# Fitting a minibinder to a MarR family regulator

How can one small protein cover oily side chains while also satisfying the charges, amides and backbone groups scattered among them? That was the problem posed by a largely helical site on a MarR family DNA-binding transcriptional regulator from Microlunatus. No binding was measured: every structure and outcome here was computed.

Target sequence: MTVRSQAELTIRDRFQQLVPQMILLHERVAKEMGLSAVALQALHLIDLHDGPISPTELSKSSGLPRSTVARVLAALESDGYVRRTEVPGDGRRALISSAPKARTVGTRFDLYADAMRAVSADFSATELAVIARYWDALLQAVEDRAADN

Starting minibinder, 92 residues: MSAAEEVERLLEEFRRGLAEYQRTGSSEALDALQEIAHRIGEASGDDRLIFYFTNLKNAIRLFALTAPDPFSAYRQISNLFDRVAEEARRGR

Predicted structure:
């Protein structure tokens, strides 16, 4: 086993270990904020999307059932977290974007950002730049393979 | 059939699908696991279970795409399913 091969196996193994931990963390954060886990998931994806998103695209990108997306969006809109913008000339089509109240969710994640900063402190700027490039490539590869619906 | 009974039936179907994937390593068995996970979320009508099983569905695909071999993918899927099923029972 080469040093290169061992490093590749370790990186993949650690990535796979993170997946279940991130799912469980998300549910705990949602509970702490008084949001359902599906509502927090939807809000996160809306905030990450480049520009307003359609309910259909949100269902596709989240994997959530369409009926769940519709119900969750209605609740988030009613609570002031998101807003609808009608597509010009088609009142039945709406696009969804974050509203200012969504920033209260971001402040709850600040504690997790502090932990990430502490981890990063043990690495040089050069090392962090290499790590960032690896994550960019991995996310692109995963996204390319996930686009099948 | 009640929602709880349908969820239990689907959980057992998922376990059988895991055994099939362990045996075959096939893409068809993976597709079946994703479909069952999706159906559990829908059948439950409960946002907590919808969240867990939607994310299990998504993670199955991720594990299969990133794992070095089917046995490694199987172990991660099985471990996550056990954890998600346990969390679902604790909540209800």
């Amino acid at each position: 086993m080469t040093v290169r091969s061992q490093a590749e196996l370790t990186i993949r193994d650690r990535f796979q270990q993170l997946v279940p931990q991130m799912i469980l963390l998300h549910e705990r954060v949602a509970k702490e904020m008084g949001l359902s886990a599906v509502a927090l998931q939807a809000l996160h994806l809306i905030d990450l999307h480049d520009g307003p998103i359609s309910p259909t695209e949100l269902s596709k990108s989240s994997g959530l059932p369409r009926s769940t997306v519709a119900r969750v969006l209605a609740a988030l809109e009613s609570d002031g977290y998101v807003r609808r913008t009608e597509v010009p000339g088609d009142g039945r089509r709406a696009l969804i974007s974050s509203a200012p109240k969504a920033r209260t969710v971001g402040t709850r994640f600040d504690l997790y950002a502090d932990a990430m900063r502490a981890v990063s402190a043990d690495f040089s700027a050069t090392e962090l730049a290499v790590i960032a490039r690896y994550w960019d490539a991995l996310l692109q590869a995963v996204e390319d393979r996930a686009a099948d619906n | 059939m009640s929602a709880a009974e349908e969820v239990e039936r689907l959980l057992e179907e998922f376990r059988r699908g895991l055994a099939e994937y362990q045996r075959t390593g096939s893409s068809e068995a993976l597709d079946a696991l994703q479909e069952i996970a999706h159906r559990i979320g829908e059948a439950s009508g409960d946002d907590r279970l919808i969240f867990y099983f939607t994310n299990l569905k998504n993670a199955i695909r991720l594990f299969a795409l990133t794992a070095p071999d089917p046995f490694s993918a199987y172990r991660q899927i099985s471990n996550l399913f056990d954890r998600v099923a346990e969390e679902a029972r604790r909540g209800r």

Each design added substitutions to the running best and was compared with it. Substitutions always refer to the binder, and the residues they touch belong to the target.

## Helix 3 and its neighbors

The first design combined Phe51→Tyr and Pro68→Val. Phe51, on binder helix 3, lay against target Ile23, His26, Ala37 and Gln41, while Pro68, in the following loop, touched target Arg12. For this variant, predicted binding improved, and it became the running best. Tyr51 hydrogen-bonded to the backbone of target Ile23 and exchanged Gln41 for Glu27 as a packing partner; Val68 added target Leu9. The new hydroxyl plausibly helped anchor the ring, though either substitution could have supplied the gain.

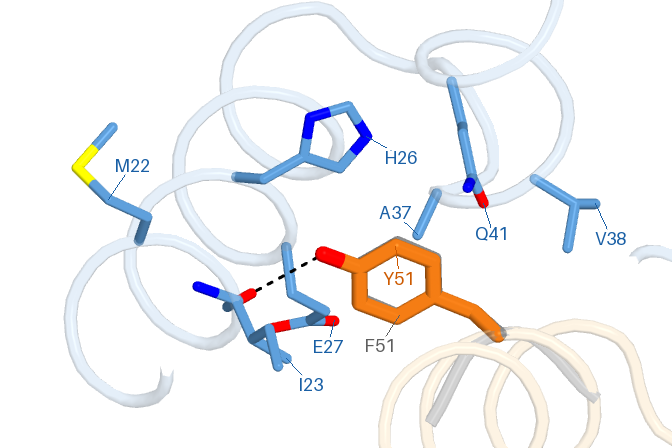
Phe51→Tyr, with the old side chain gray, the new one orange, and target residues including Ile23, His26 and Glu27 blue. The close-ups each come from a single predicted structure, whose polar contacts are dashed; the text goes by what most predictions agree on, which may be fewer bonds.

Next came Ile50→Phe and Leu62→Ile. Ile50 had rested on target Val38, and Leu62 on target Phe15 and Val142. The pair was modelled as strongly affinity-reducing. The binder could no longer be placed reliably, so no contacts explain the loss. Both positions stayed hydrophobic, suggesting that shape mattered.

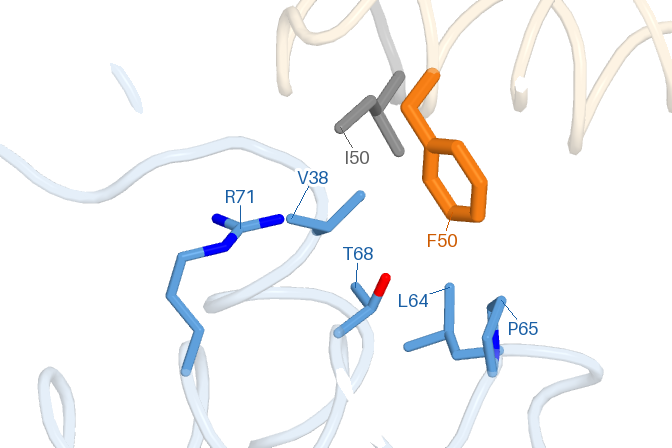
Ile50→Phe near target Val38, Leu64 and Arg71.

Tyr51→Val and Thr54→Tyr replaced the ring beside target Ile23 and a threonine lying on target Gly63 and Leu64. Together they were expected to weaken binding greatly. No dependable arrangement of the complex emerged. Valine may have left a cavity, or tyrosine may have crowded the target loop.

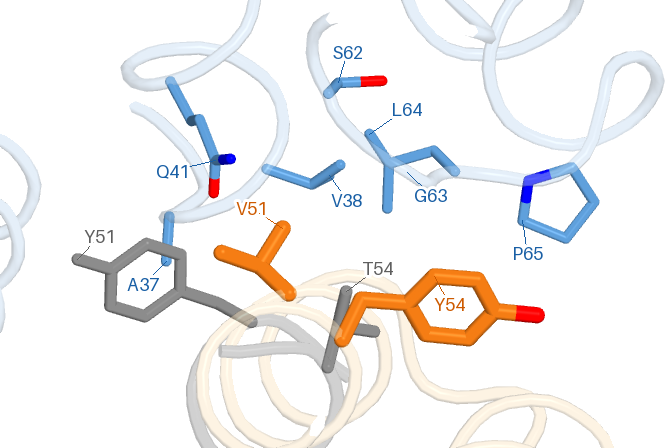
Tyr51→Val and Thr54→Tyr with target Ala37, Gln41, Gly63 and Leu64.

Glu42→Asp shortened a helix 2 side chain touching target Pro65, and Tyr51→Glu replaced the ring against target Ile23, His26 and Glu27. Here, computed binding got much worse, and the binder's position became uncertain. A carboxylate would probably be costly to bury so near the acidic target Glu27.

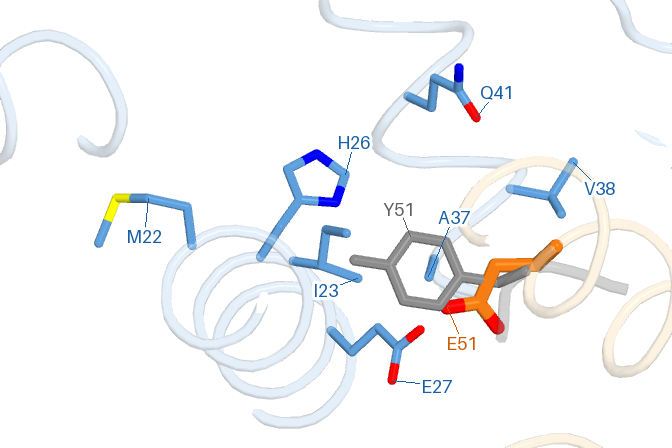
Tyr51→Glu among target Ile23, His26, Glu27 and Ala37.

Tyr52→Asn, Asn58→Tyr, Thr66→Asp and Gln76→Arg came together. Tyr52 had covered target Ile23, Leu24 and Glu27, and Asn58 had hydrogen-bonded to the backbone of target Ser62. Thr66 had touched target Phe15 and bonded to Gln16, which binder Gln76 also met. Predicted binding deteriorated sharply, leaving no trustworthy complex. Charge beside target Phe15 was one possible cause among several.

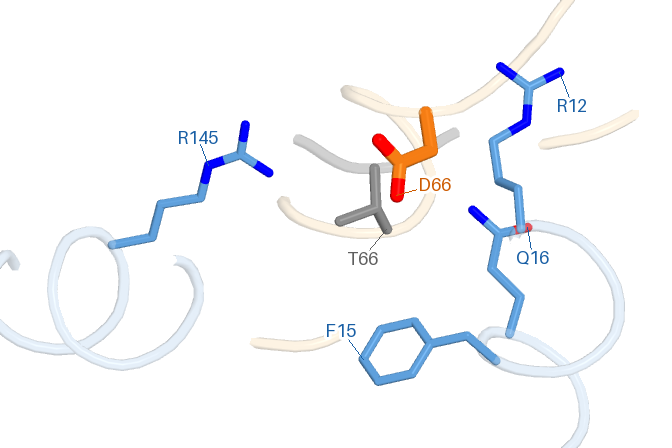
Thr66→Asp near target Arg12, Phe15, Gln16 and Arg145.

## The two ends of the interface

Glu42→His and Thr54→Ile altered residues facing the target loop, the former at Pro65 and the latter at Gly63 and Leu64. This was a strongly affinity-reducing change in the prediction. Both replacements kept those partners, but binder His38 left target Pro65, and binder Lys57 lost its packing and backbone hydrogen bond with target Gly63. Extra bulk may have disturbed the fit along the loop.

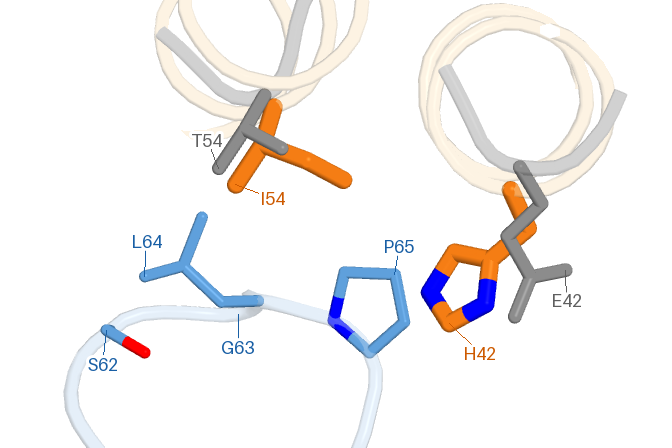
Thr54→Ile and Glu42→His beside target Ser62 through Pro65.

Another design carried Lys57→Tyr, Leu65→Glu, Thr66→Val and Arg83→Ile. On the target, Lys57 had bonded to Gly63, Leu65 had touched Arg145, Thr66 had met Phe15 and Gln16, and Arg83 had lain on Leu24. The set was expected to improve binding and became the running best.

Tyr57 had no lasting partner, Glu65 only grazed the target, Val66 brushed target Phe15, Leu138 and Val142, and Ile83 kept target Leu24. Elsewhere, binder Phe63 gained target Phe15 but lost a backbone hydrogen bond to Gln16, binder Val68 shifted to target Gln16, and binder Arg75 formed a salt bridge with target Asp13. Nonpolar residues at 66 and 83 may have suited their oily surroundings, but no substitution was isolated.

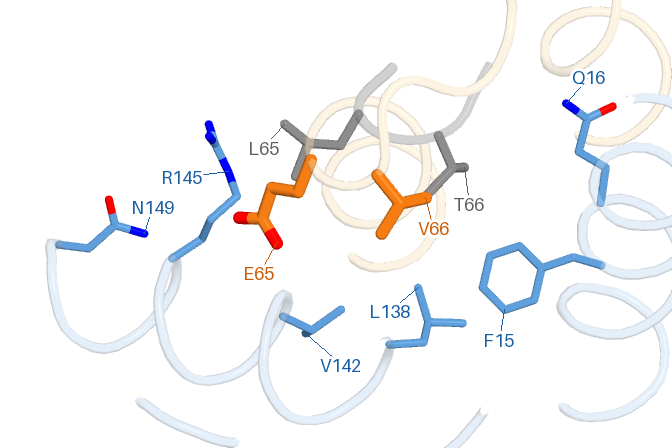
Thr66→Val and Leu65→Glu with target Phe15, Leu138, Val142 and Arg145.

## Around target Ile23 and Glu27

Tyr51→Phe, Phe63→Ile, Val68→Ala and Ala73→Leu followed. Tyr51 had bonded to target Ile23, Phe63 had covered target Phe15, Gln16 and Val19, and Val68 had touched target Gln16; Ala73 had no regular partner. With these substitutions, modelled binding got far worse. Phe51 lacked the hydrogen bond, Ile63 reached only target Val19, Ala68 met target Arg12, and Leu73 stayed unengaged. Losing both the hydroxyl at 51 and the ring at 63 probably contributed.

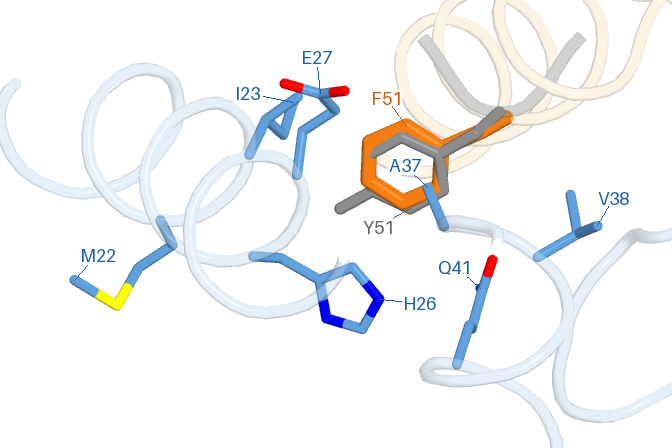
Tyr51→Phe among target Ile23, His26, Glu27 and Gln41.

Arg48→Trp and Tyr51→Arg were combined with Ala67→Gln and Ala73→Asn. Arg48 had formed a salt bridge with target Glu27, which Tyr51 also touched; neither alanine made sustained contact. For this variant, predicted binding deteriorated severely, and no clear binding mode remained. Removing the salt bridge and putting charge in the ring's place were both plausible causes.

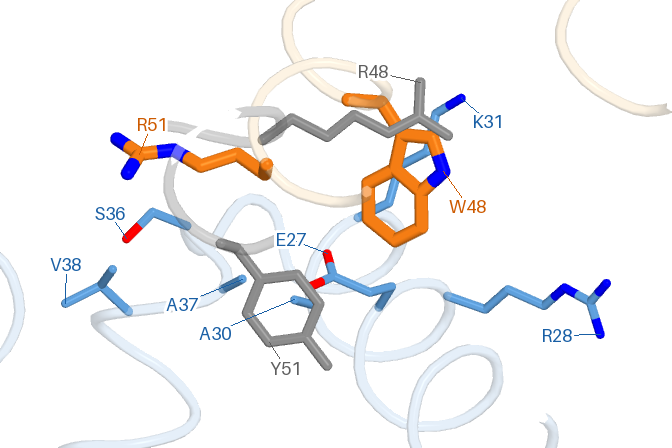
Tyr51→Arg and Arg48→Trp near target Glu27, Lys31 and Ala37.

The next design joined Tyr51→Phe, Tyr52→Leu, Leu62→Phe and Glu65→Leu. The tyrosines had hydrogen-bonded to target Ile23 and Glu27 respectively, Leu62 had lain on target Phe15 and Val142, and Glu65 had skimmed the region around target Arg145. The combination was computed to be strongly affinity-reducing. Phe51 and Phe62 kept their packing partners and Leu65 settled on target Arg145, but both hydrogen bonds vanished and Leu52 retained only target Glu27. The salt bridge to target Asp13 also went. Hydrophobic contact apparently could not replace these polar links.

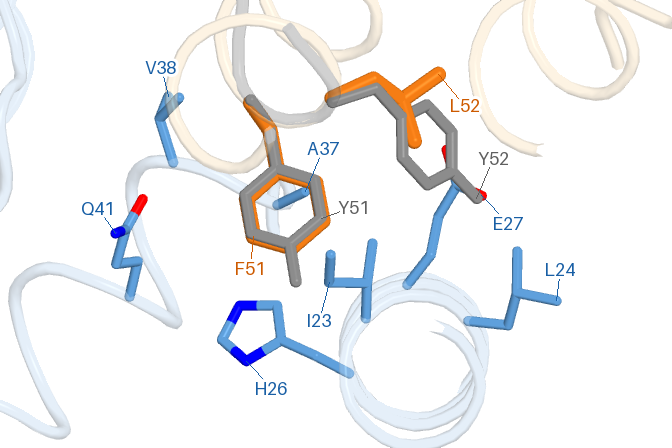
Tyr51→Phe and Tyr52→Leu with target Ile23, Leu24 and Glu27.

Ile50→Glu, Tyr51→Met, Glu65→Arg and Ala73→Ser changed the ring beside target Ile23 and three less engaged residues. Ile50 had lightly touched target Val38, Leu64, Thr68 and Arg71, Glu65 had grazed target Arg145, and Ala73 had no stable partner. The substitutions were expected to weaken binding greatly, and the complex could not be modelled with confidence. Flexible methionine was probably a poor stand-in for a flat, hydrogen-bonding ring.

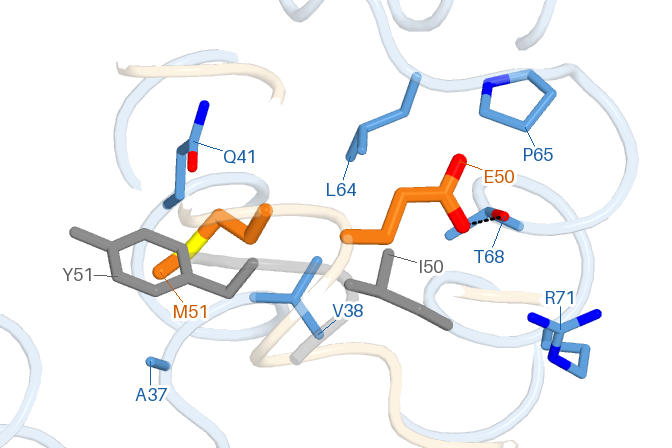
Tyr51→Met and Ile50→Glu near target Val38, Gln41 and Arg71.

## From target Phe15 across to Arg71

Leu62→Gln replaced the leucine on target Phe15 and Val142, while Ala73→Tyr enlarged an unengaged residue on helix 4. For this pair, predicted binding got worse. Tyr73 reached target Gln16, but Gln62 held no steady contact. A polar amide likely suited that hydrophobic patch poorly.

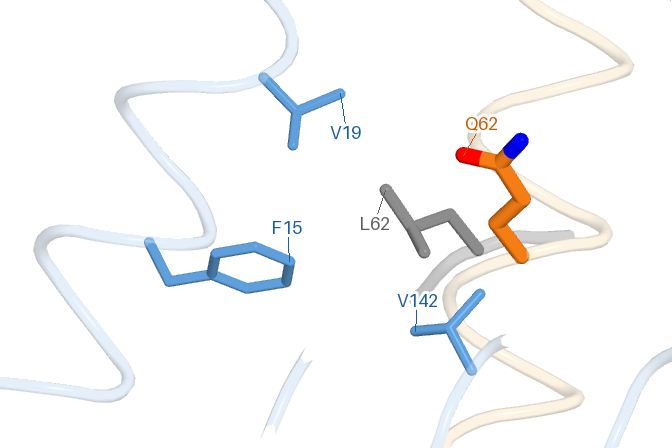
Leu62→Gln beside target Phe15, Val19 and Val142.

Asp47→Leu, Tyr52→Leu, Glu65→Leu and Gln76→Arg spanned the interface. On the target, Asp47 had touched Val38 and paired with Arg71, Tyr52 had covered Ile23, Leu24 and Glu27, Glu65 had brushed Arg145, and Gln76 had met Gln16 and Gln17. Binding deteriorated in the prediction. Leu47 packed without a salt bridge, Leu52 made only glancing contact, and binder Asn55 lost its hydrogen bond to target Gln41. Closer packing by Leu65 and new links from Arg76 to target Asp13 and Gln16 apparently did not compensate.

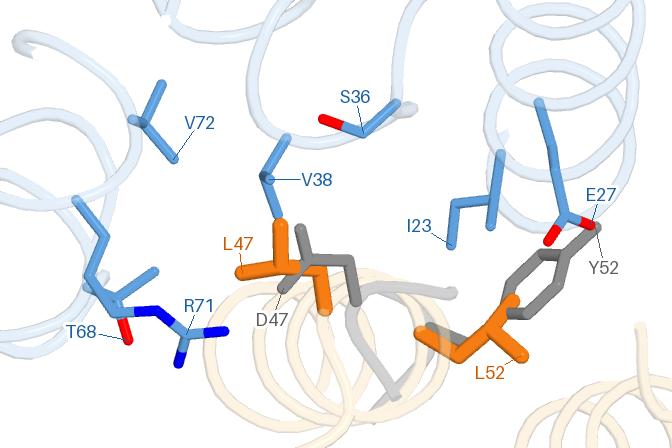
Asp47→Leu and Tyr52→Leu with target Ile23, Glu27, Val38 and Arg71.

Leu62→Met and Phe63→Ala changed neighbors that together covered target Phe15, Gln16, Val19 and Val142. The variant was modelled as strongly affinity-reducing. Neither new residue stayed in contact, and distant hydrogen bonds to target Glu27 and Gln41 disappeared. This hydrophobic pair may have helped seat the whole helix.

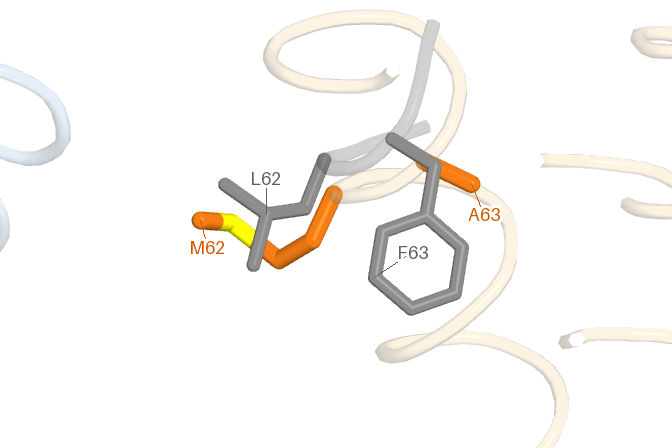
Phe63→Ala and Leu62→Met, with the old binder laid onto the new pose and no target residue close enough to draw.

## The middle of helix 3

Ile50→Asp, Asn55→Ile, Asn58→Gln and Ala67→Gln were tried together. Asn55 had hydrogen-bonded to target Gln41 and Asn58 to the backbone of target Ser62; Ile50 had grazed the area around target Val38, and Ala67 had no consistent partner. Binding was expected to weaken greatly, and no reliable placement was found. Isoleucine cannot make the side-chain bond, and glutamine may have been too long to preserve the other.

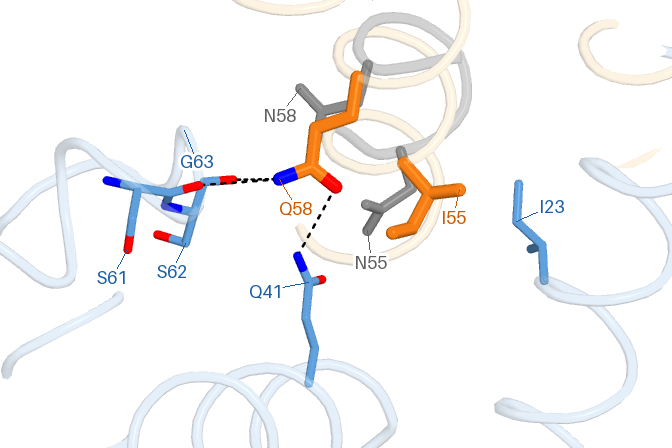
Asn58→Gln and Asn55→Ile near target Ile23, Gln41 and Ser62.

Tyr52→Thr and Ala59→Ser replaced the ring over target Ile23, Leu24 and Glu27 and an alanine just reaching target Val19 and Ile23. In this case, computed binding got much worse. Thr52 touched only target Ile23, Ser59 brushed target Val19, and binder Tyr51 and Asn55 lost their hydrogen bonds. The ring at 52 may have helped position those neighbors.

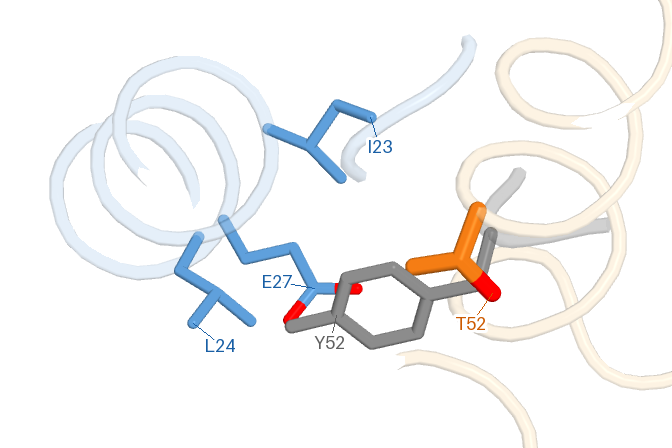
Tyr52→Thr beside target Ile23, Leu24 and Glu27.

Tyr52→Gln and Ala59→Val started from the same contacts, including the tyrosine's hydrogen bond to target Glu27. Predicted binding deteriorated steeply. Gln52 kept that bond but lost the packing, Val59 grazed target Val19, and binder Asn55 no longer bonded to target Gln41. The hydrogen bond at 52 seemed insufficient without the ring.

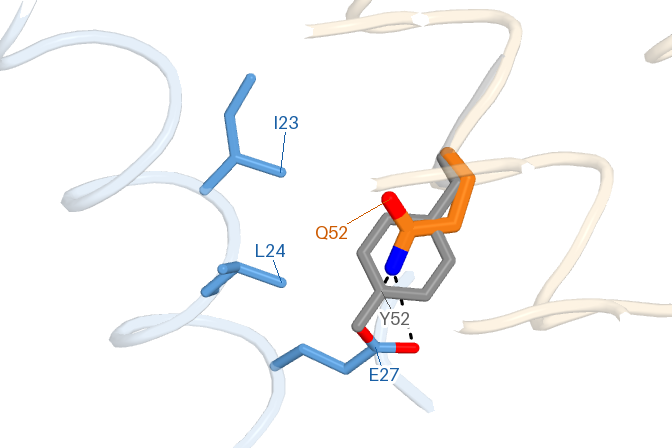
Tyr52→Gln beside target Ile23, Leu24 and Glu27.

Tyr52→Thr was also paired with Ala73→Glu, replacing the ring over target Ile23, Leu24 and Glu27 and an unengaged alanine. This variant was predicted to be strongly affinity-reducing. Thr52 scarcely reached target Ile23, Glu73 found no lasting partner, and binder Tyr51 and Arg75 lost their hydrogen bond and salt bridge respectively. Similar losses with different companions pointed toward Tyr52→Thr, although it was never tested alone.

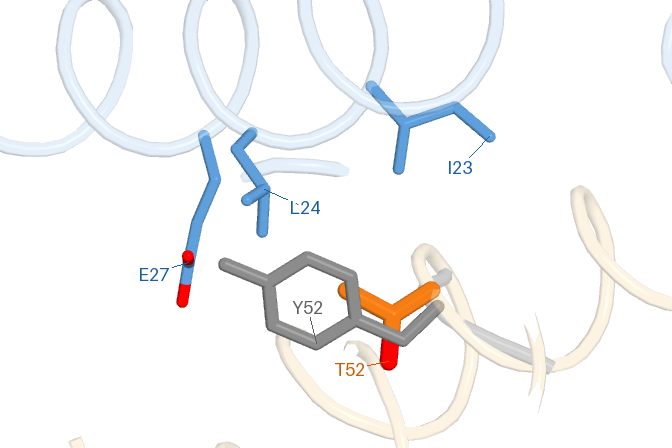
Tyr52→Thr with target Ile23, Leu24 and Glu27.

## The whole interface

The best design overall carried Phe51→Tyr, Lys57→Tyr, Leu65→Glu, Thr66→Val, Pro68→Val and Arg83→Ile. It was predicted to bind better than the start, through a confidently modelled interface.

Final sequence: MSAAEEVERLLEEFRRGLAEYQRTGSSEALDALQEIAHRIGEASGDDRLIYYFTNLYNAIRLFAEVAVDPFSAYRQISNLFDIVAEEARRGR

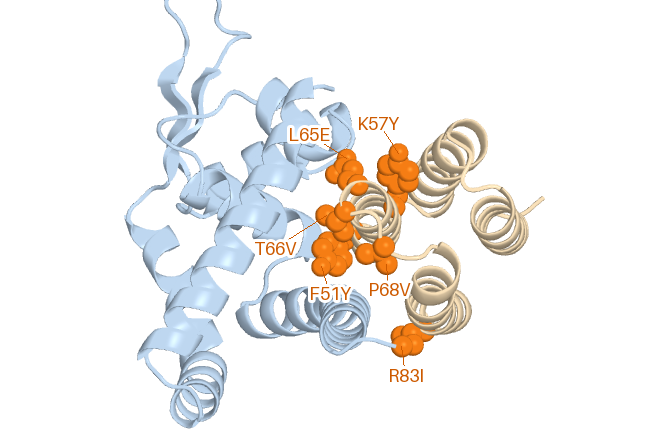
The final complex, with the target pale blue, the binder pale orange, and side chains that differ from the start as orange spheres.

The predictions favored two tyrosines at the center of the binder's interface, each combining packing with a hydrogen bond: Tyr51 to the backbone of target Ile23, and Tyr52 to target Glu27. They also favored binder Leu62 and Phe63 over the hydrophobic patch of target Phe15, Val19 and Val142, with modest nonpolar side chains at binder positions 66, 68 and 83.

Around these, the preferred binder kept compact Thr54 against the target loop and short amides at 55 and 58 for target Gln41 and Ser62. Its Asp47, Arg48 and Arg75 complemented target Arg71, Glu27 and Asp13.

Designs fared worse when they removed a ring at 51, 52 or 63, dropped the hydroxyl at 51, replaced Leu62, enlarged Thr54, or put a ring or an acid at 50. Because substitutions always came in groups, these preferences remain inferences, but together they suggest that this target rewards closely fitted hydrophobic side chains that leave its polar partners satisfied.